# Mutating a nanobody against HypA

The target is the hydrogenase maturation factor HypA from Synergistota.

Target sequence: MHEMSIVEALMEQIMKMAEEGKWEAVTRVRLKVGVMRQIVPDILEFCFEVASKGTIMEGAVLDIEEVPLSIKCDECGYEWDDKEFLGLCPKCNSIDVNVLNGMELELTNLEVEIRNAEACGR

Starting nanobody (numbered sequentially, like the target): QVQLVETGGGLVQPGGSLKLSCAASGSTSNIFWMGWYRQAPGKQRELVATMYSDGNTNSEDSVKGRFTISRDNAKNTVYLQMNSLKPEDTAVYYCNAWDDGPDNRIYWGQGTQVTVSS

The predicted pose of the binder on its target:
């Protein structure tokens, strides 16, 4: 499952940070997810719930911001929402385009608990 | 820079099969998404099938069950196995690669012609 593979990589990243920061719990995970990733949020949330059981992330809220695919043509300057994932300028058919948004897969914020220490959220 | 080369196109009778290849070379470490597209004469280019960097795939409804995308990780090559070909599958087939590195680039191949005719 595509979403489970993403959750597994995300959790590996978070667990490395947790070891370094000596975190006792993770209570919220915030992601920015571009539509090009073709992720179903409900499925990603379910996969995260299943995978986080028995870990410091159990019960954490997974907060997903979806980002639409926006592209700018470097030949003619046109900007558009590319809902069909074509990667071509609809005005001049140029393939010389720049993706402005829509390819993100970013851990943007973590809310964590740390014993007797200053908060170290990432 | 990524360079993509499509091969495997040709003339085939209805009901026949072809296997297309898209070989990627250059700086491929940031490619997270590769797609097969097709463009019939006088029509808009359309997505056919997708390969993610984690090995998951998707095929569009118009070709589901007939076309299968696959990958050979050792060669940085994606394939499109096309079975039960119909005249409406006649098109130039292109691959592209979406790179999420600093440049956020889309790379295209030059295409390979597939013609399904009796």
């Amino acid at each position: 499952m595509h979403e489970m593979s993403i959750v597994e990589a995300l959790m590996e990243q978070i667990m490395k940070m947790a070891e370094e920061g000596k975190w006792e719990a993770v209570t919220r995970v915030r992601l920015k997810v571009g539509v090009m990733r073709q992720i179903v949020p409900d499925i990603l949330e379910f996969c995260f719930e299943v995978a986080s059981k028995g870990t410091i992330m159990e019960g954490a809220v997974l907060d997903i911001e979806e980002v639409p695919l926006s592209i700018k043509c470097d030949e003619c300057g046109y900007e558009w929402d590319d809902k069909e994932f074509l990667g071509l300028c609809p005005k001049c058919n140029s393939i010389d385009v720049n993706v402005l948004n829509g390819m993100e897969l970013e851990l943007t914020n973590l809310e964590v608990e740390i014993r007797n220490a200053e908060a170290c959220g990432r | 820079q990524v360079q993509l080369v499509e091969t495997g196109g040709g003339l085939v009778q209805p009901g026949g099969s072809l296997k297309l290849s898209c070989a990627a070379s250059g700086s491929t470490s940031n490619i997270f998404w590769m797609g097969w597209y097709r463009q019939a004469p006088g029509k808009q280019r359309e997505l056919v099938a997708t390969m993610y960097s984690d090995g998951n795939t998707n095929s569009e409804d118009s070709v589901k069950g007939r076309f299968t995308i696959s990958r050979d990780n050792a060669k940085n090559t994606v394939y499109l196995q096309m079975n039960s070909l119909k005249p409406e599958d006649t098109a130039v087939y292109y691959c592209n690669a979406w790179d999420d590195g600093p440049d956020n680039r889309i790379y295209w191949g030059q295409g390979t012609q597939v013609t399904v005719s009796s």

All structures and binding outcomes here come from computation rather than experiment.

## W33R

The first candidate, W33R in the binder's CDR1, is predicted to improve binding. W33 lies against target M36 and hydrogen-bonds to its backbone. Arginine keeps the packing, while binder Y52 takes over the backbone bond and gains contact with target R37. Binder W98 loses target V99. The benefit may come from Y52 settling in beside a more flexible neighbour. W33R enters the baseline.

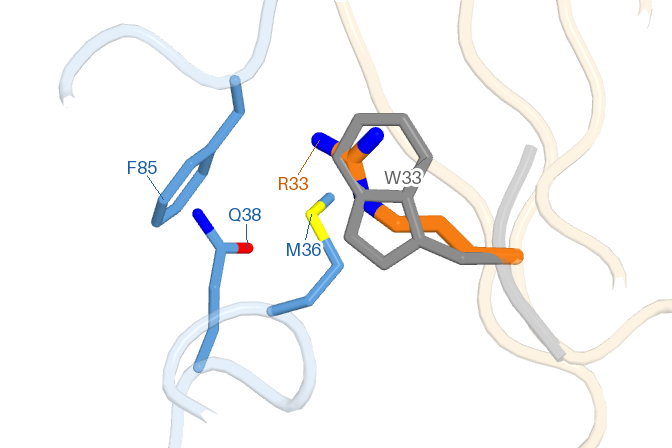
W33R near target M36, Q38 and F85, with the old side chain gray, the new one orange and target residues blue. In every panel, a dashed line is a polar contact in that particular model; the discussion ignores those that don't recur across predictions.

## D54N

With D54N in CDR2, predicted affinity is much lower. D54 hydrogen-bonds to target H2 and rests against S5. Asparagine keeps the bond but leaves S5, and binder F32, Y52 and W98 lose contact with target R37, H2 and M103, respectively. Since the amide is nearly the same size, the missing negative charge is the likely cause. We keep D54.

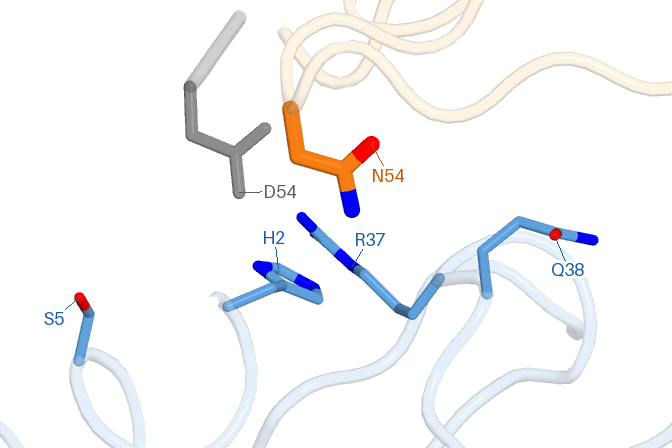
D54N with target H2, S5, R37 and Q38.

## R105V

R105V, in CDR3, leaves predicted affinity about the same. R105 forms salt bridges with target D74 and D96 and a hydrogen bond to the V97 backbone, whereas valine only grazes M103. Those polar contacts apparently add little overall, perhaps because water competes well for them. The baseline retains R105.

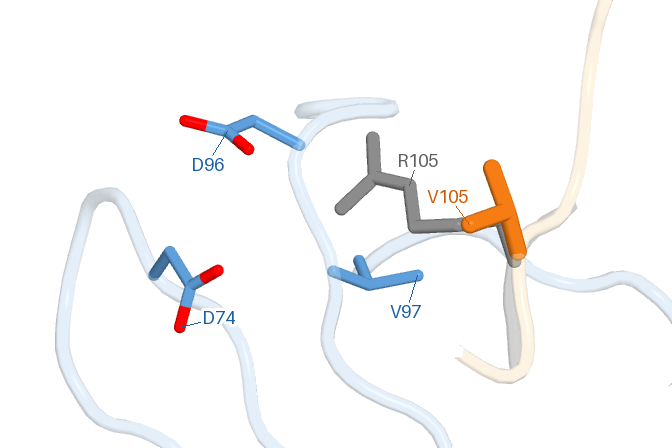
R105V with target D74, D96 and V97.

## N56A

The CDR2 candidate N56A is expected to be a stronger binder. N56 touches target H2 and hydrogen-bonds to its backbone; alanine keeps only the packing. A methyl group may fit here without the cost of stripping water from an amide. N56A joins W33R in the baseline.

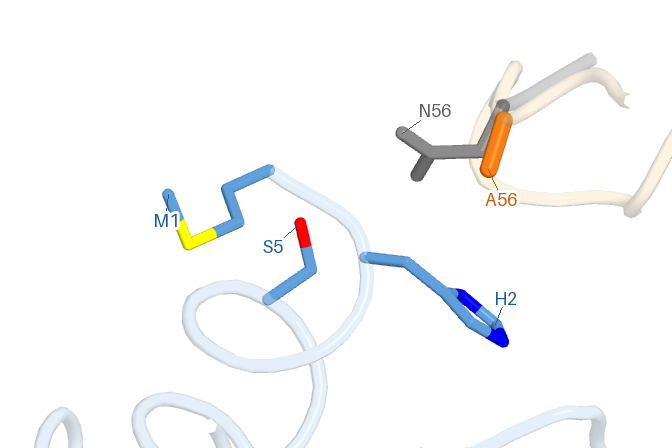
N56A beside target M1, H2 and S5.

## D100A

D100A, in CDR3, is predicted to impair binding. The aspartate's salt bridge with target R37 disappears, and alanine only brushes R37 and M103. Binder W108 gains contact with target G87, but that seems poor compensation for leaving the arginine without its partner. D100 stays.

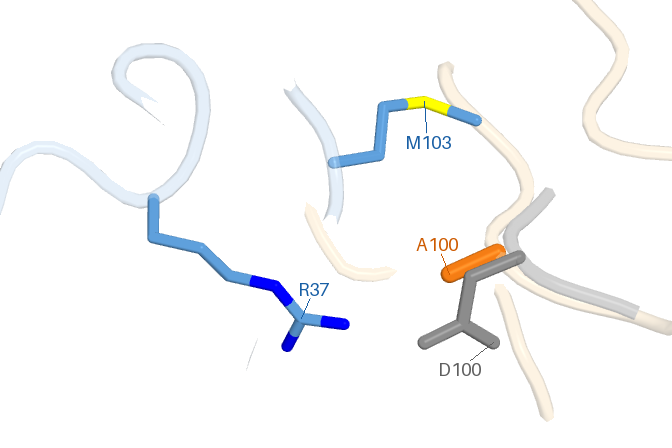
D100A with target R37 and M103.

## N58R

Predicted affinity is essentially unchanged by N58R in CDR2. Asparagine has only glancing contact with target Q38, and the longer, charged arginine does no more. The position appears peripheral, and the mutation is not adopted.

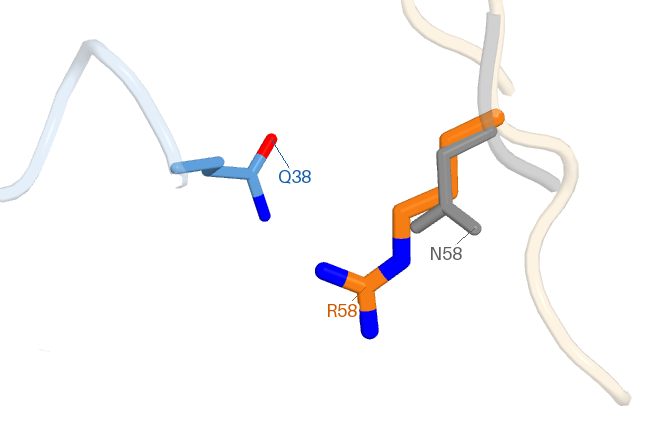
N58R near target Q38.

## T28I

T28I, in CDR1, makes no real difference to predicted binding. Neither threonine nor isoleucine holds a steady contact with HypA, so the added hydrophobic surface has nothing to bury against. T28 remains.

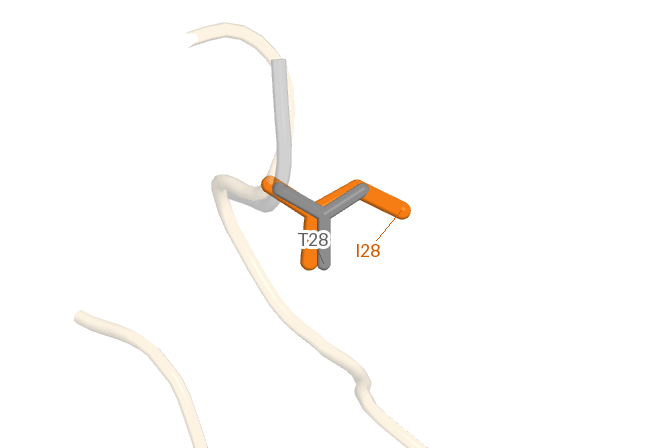
T28I, with no target residue close enough to draw.

## D54N with A56 present

D54N, now made on the baseline carrying A56, is expected to give a much weaker binder. Aspartate bonds to target H2 and lies against H2 and S5; this time asparagine merely skims H2 and Q38. Binder F32 loses target R37, and Y52 loses both H2 and the M36 backbone bond. The carboxylate seems to hold CDR2 against the target's N-terminal helix, so it stays.

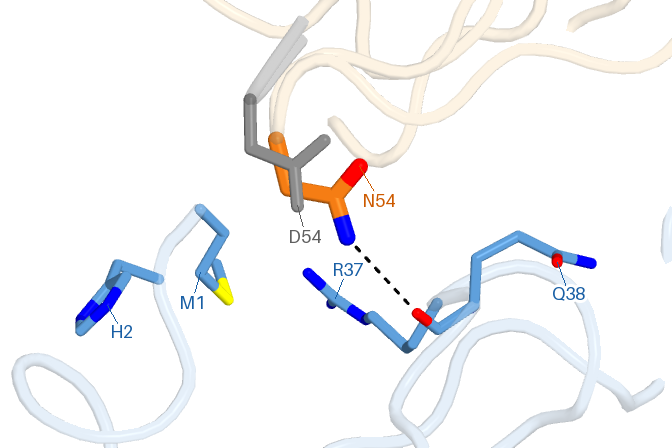
D54N, with the old binder laid onto the new pose, near target M1, H2, R37 and Q38.

## R105W

Predicted affinity falls sharply with R105W in CDR3. Arginine's links to target D74, D96 and V97 give way to marginal contact with D96 and V97. Valine also gave up those links, at no apparent cost, so the likelier problem is fitting a bulky, rigid indole beside this polar patch. The candidate is dropped.

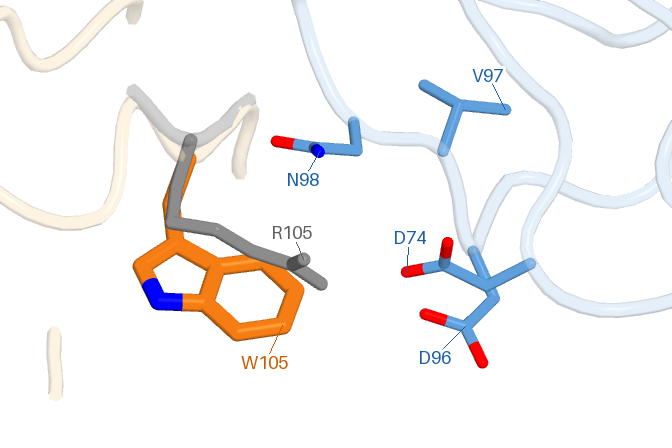
R105W with target D74, D96, V97 and N98.

## R105K

R105K, at the same site, is expected to bind about as well as the baseline. Lysine preserves the charge but not the salt bridges or backbone bond, lying loosely near target D74, V97 and M103. This supports the idea that those bonds are dispensable. R105 is kept.

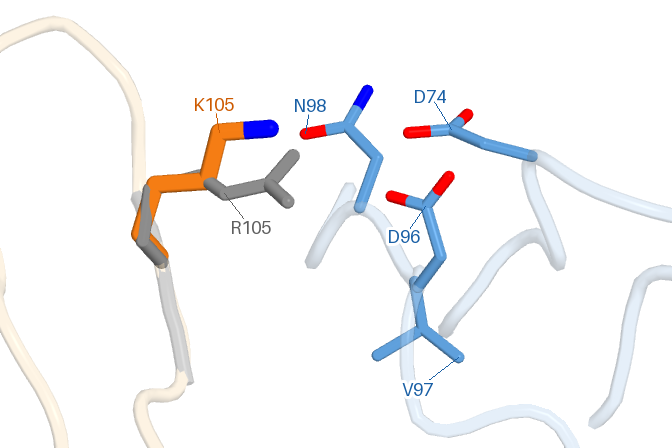
R105K with target D74, D96, V97 and N98.

## N96L

N96L, at the base of CDR3, is predicted to impair binding severely. N96 hardly reaches target L86, and leucine has no stable target contact. The changes appear elsewhere: binder R33 trades packing with target M36 for a bond to Q38, Y37 loses L86, and Y52 loses its M36 backbone bond. Asparagine may support the shape of the binding face, and it stays.

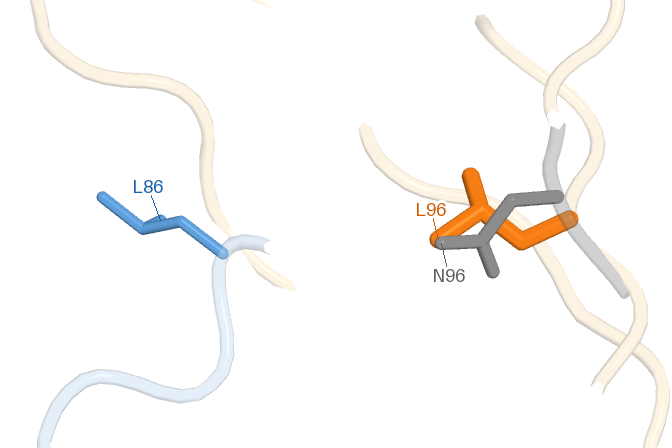
N96L near target L86.

## Y52F

Predicted affinity is higher with Y52F in CDR2. The ring still lies against target H2, R37 and Q38, but without a hydroxyl it no longer bonds to Q38 or the M36 backbone. Binder R33 picks up those bonds. The site thus keeps its aromatic packing, and arginine may be the better-placed hydrogen-bond donor. Y52F is added to the baseline.

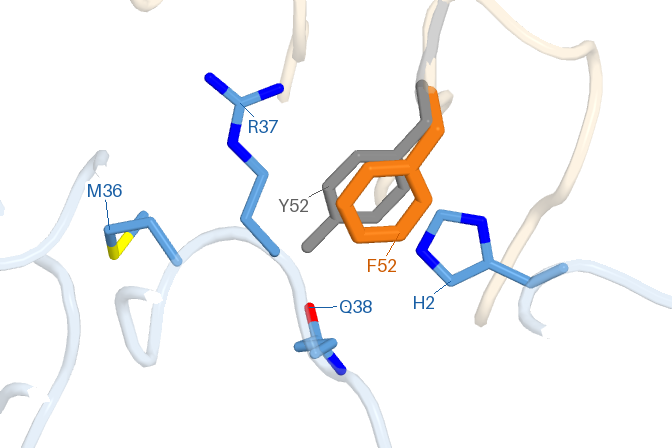
Y52F with target H2, M36, R37 and Q38.

## W98L

The CDR3 candidate W98L is expected to be a weaker binder. Tryptophan spans target M36, L69, F85, G87 and M103, while leucine reaches only the methionines. Binder F32 and R33 also lose M36, and target Q38 bonds to binder T50 and N58 instead of R33. Leucine seems too small for this hydrophobic surface, so W98 remains.

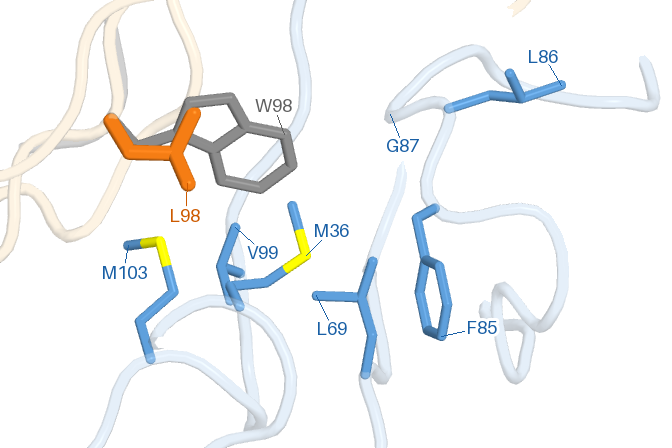
W98L with target M36, L69, F85, L86, G87, V99 and M103.

## W98F

With W98F at that position, predicted affinity is far lower. Phenylalanine likewise keeps only target M36 and M103, and binder I106 and W108 lose target G87 and L88, respectively. Aromatic character alone appears insufficient without the indole's reach, though the contacts do not clearly explain why it fares worse than leucine. We keep W98.

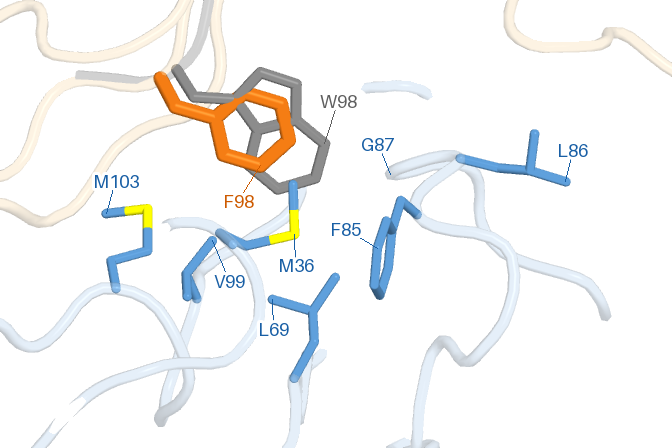
W98F with target M36, L69, F85, L86, G87, V99 and M103.

## F32Y

F32Y, in CDR1, is predicted to impair binding greatly. Both rings sit against target M36, R37 and M103, and binder W98 even gains target V99, so the contacts do not account for the loss. One possibility is that a snug, largely nonpolar site has no room or partner for the hydroxyl. F32 stays.

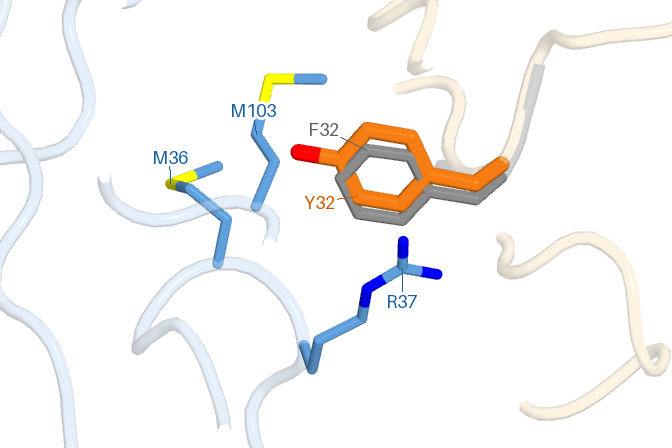
F32Y with target M36, R37 and M103.

## N58S

For N58S in CDR2, predicted affinity holds steady. Serine turns a faint contact with target Q38 into a hydrogen bond, but a bond at the periphery may do little more than replace one to water. The baseline is unchanged.

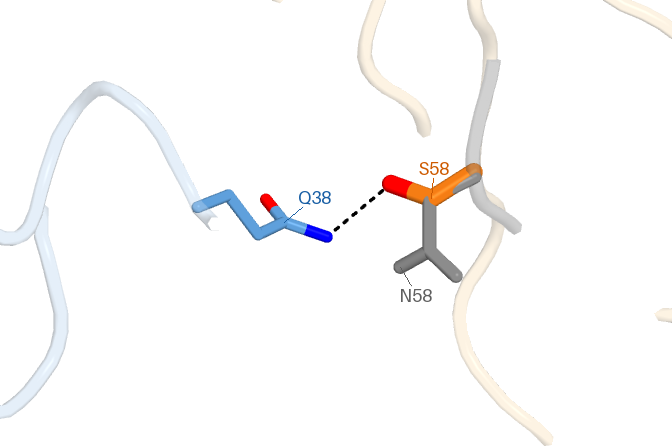
N58S near target Q38.

## F32V

F32V in CDR1 lowers predicted affinity. Valine keeps target M36 and R37 but falls short of M103. Binder R33 gains target F85, and W98 gains I71 and V99, yet these apparently cannot make up for the missing ring. The mutation is not kept.

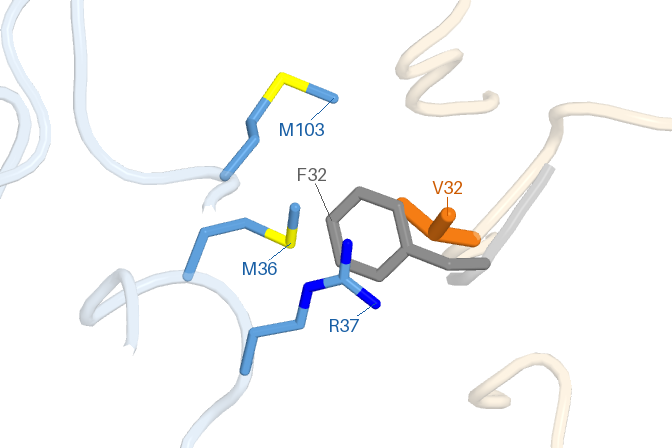
F32V with target M36, R37 and M103.

## F32W

F32W, also in CDR1, is expected to give a far weaker binder. The indole touches target M36, R37 and M103 just as phenylalanine does, but binder W98 loses target F85, possibly because it is crowded. Taken with tyrosine and valine, this suggests a site sized for phenylalanine, where excess bulk costs more than a gap. F32 is retained.

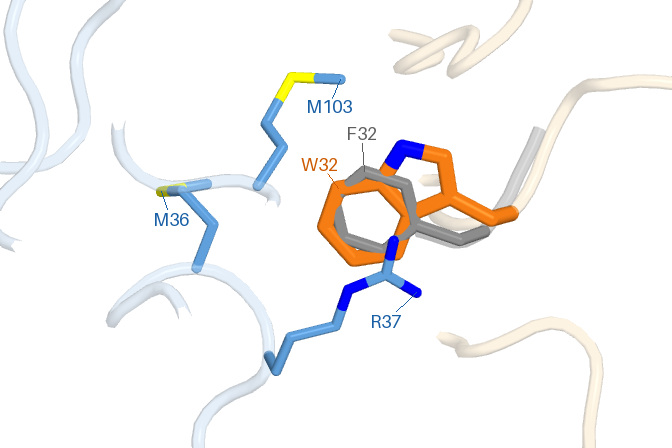
F32W with target M36, R37 and M103.

## W33R, Y52F and N56A together

The best design carries W33R, Y52F and N56A. Its predicted affinity is much higher than that of the starting nanobody, and its interface is modelled with confidence.

Final sequence: QVQLVETGGGLVQPGGSLKLSCAASGSTSNIFRMGWYRQAPGKQRELVATMFSDGATNSEDSVKGRFTISRDNAKNTVYLQMNSLKPEDTAVYYCNAWDDGPDNRIYWGQGTQVTVSS

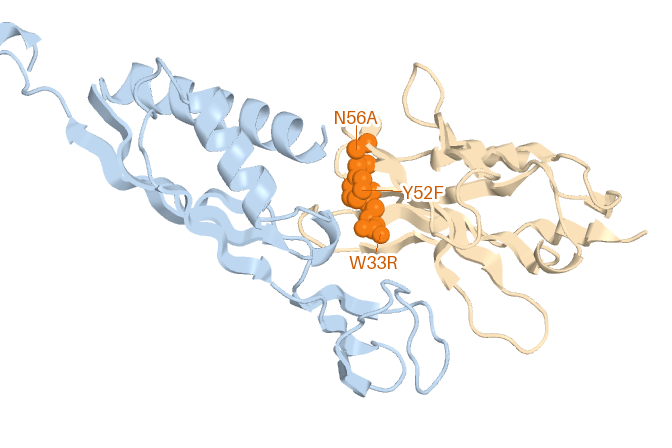
The final complex, with the target pale blue, the binder pale orange and the side chains that differ from the start as orange spheres.

## What HypA wants from a binder

The predictions favor a closely fitted hydrophobic centre: binder W98 across target M36, L69, F85, G87 and M103, and F32 against M36, R37 and M103. Binder Y37, R45, I106 and W108 extend the modelled interface over target F85 to L88, I95 and V99, although none was mutated.

Around that centre, they favor acidic side chains at binder 54, facing target H2, and at 100, facing R37. They also favor phenylalanine at 52, alanine at 56 against H2, and arginine at 33 to bond with Q38 and the M36 backbone.

The changes to avoid, by these predictions, are neutralizing either aspartate, shrinking W98, altering the size of F32, and putting leucine at binder 96 or tryptophan at 105. The other substitutions at binder 28, 58 and 105 are tolerated without gain, so a hydrogen bond or salt bridge in the model is not by itself a sign of higher predicted affinity.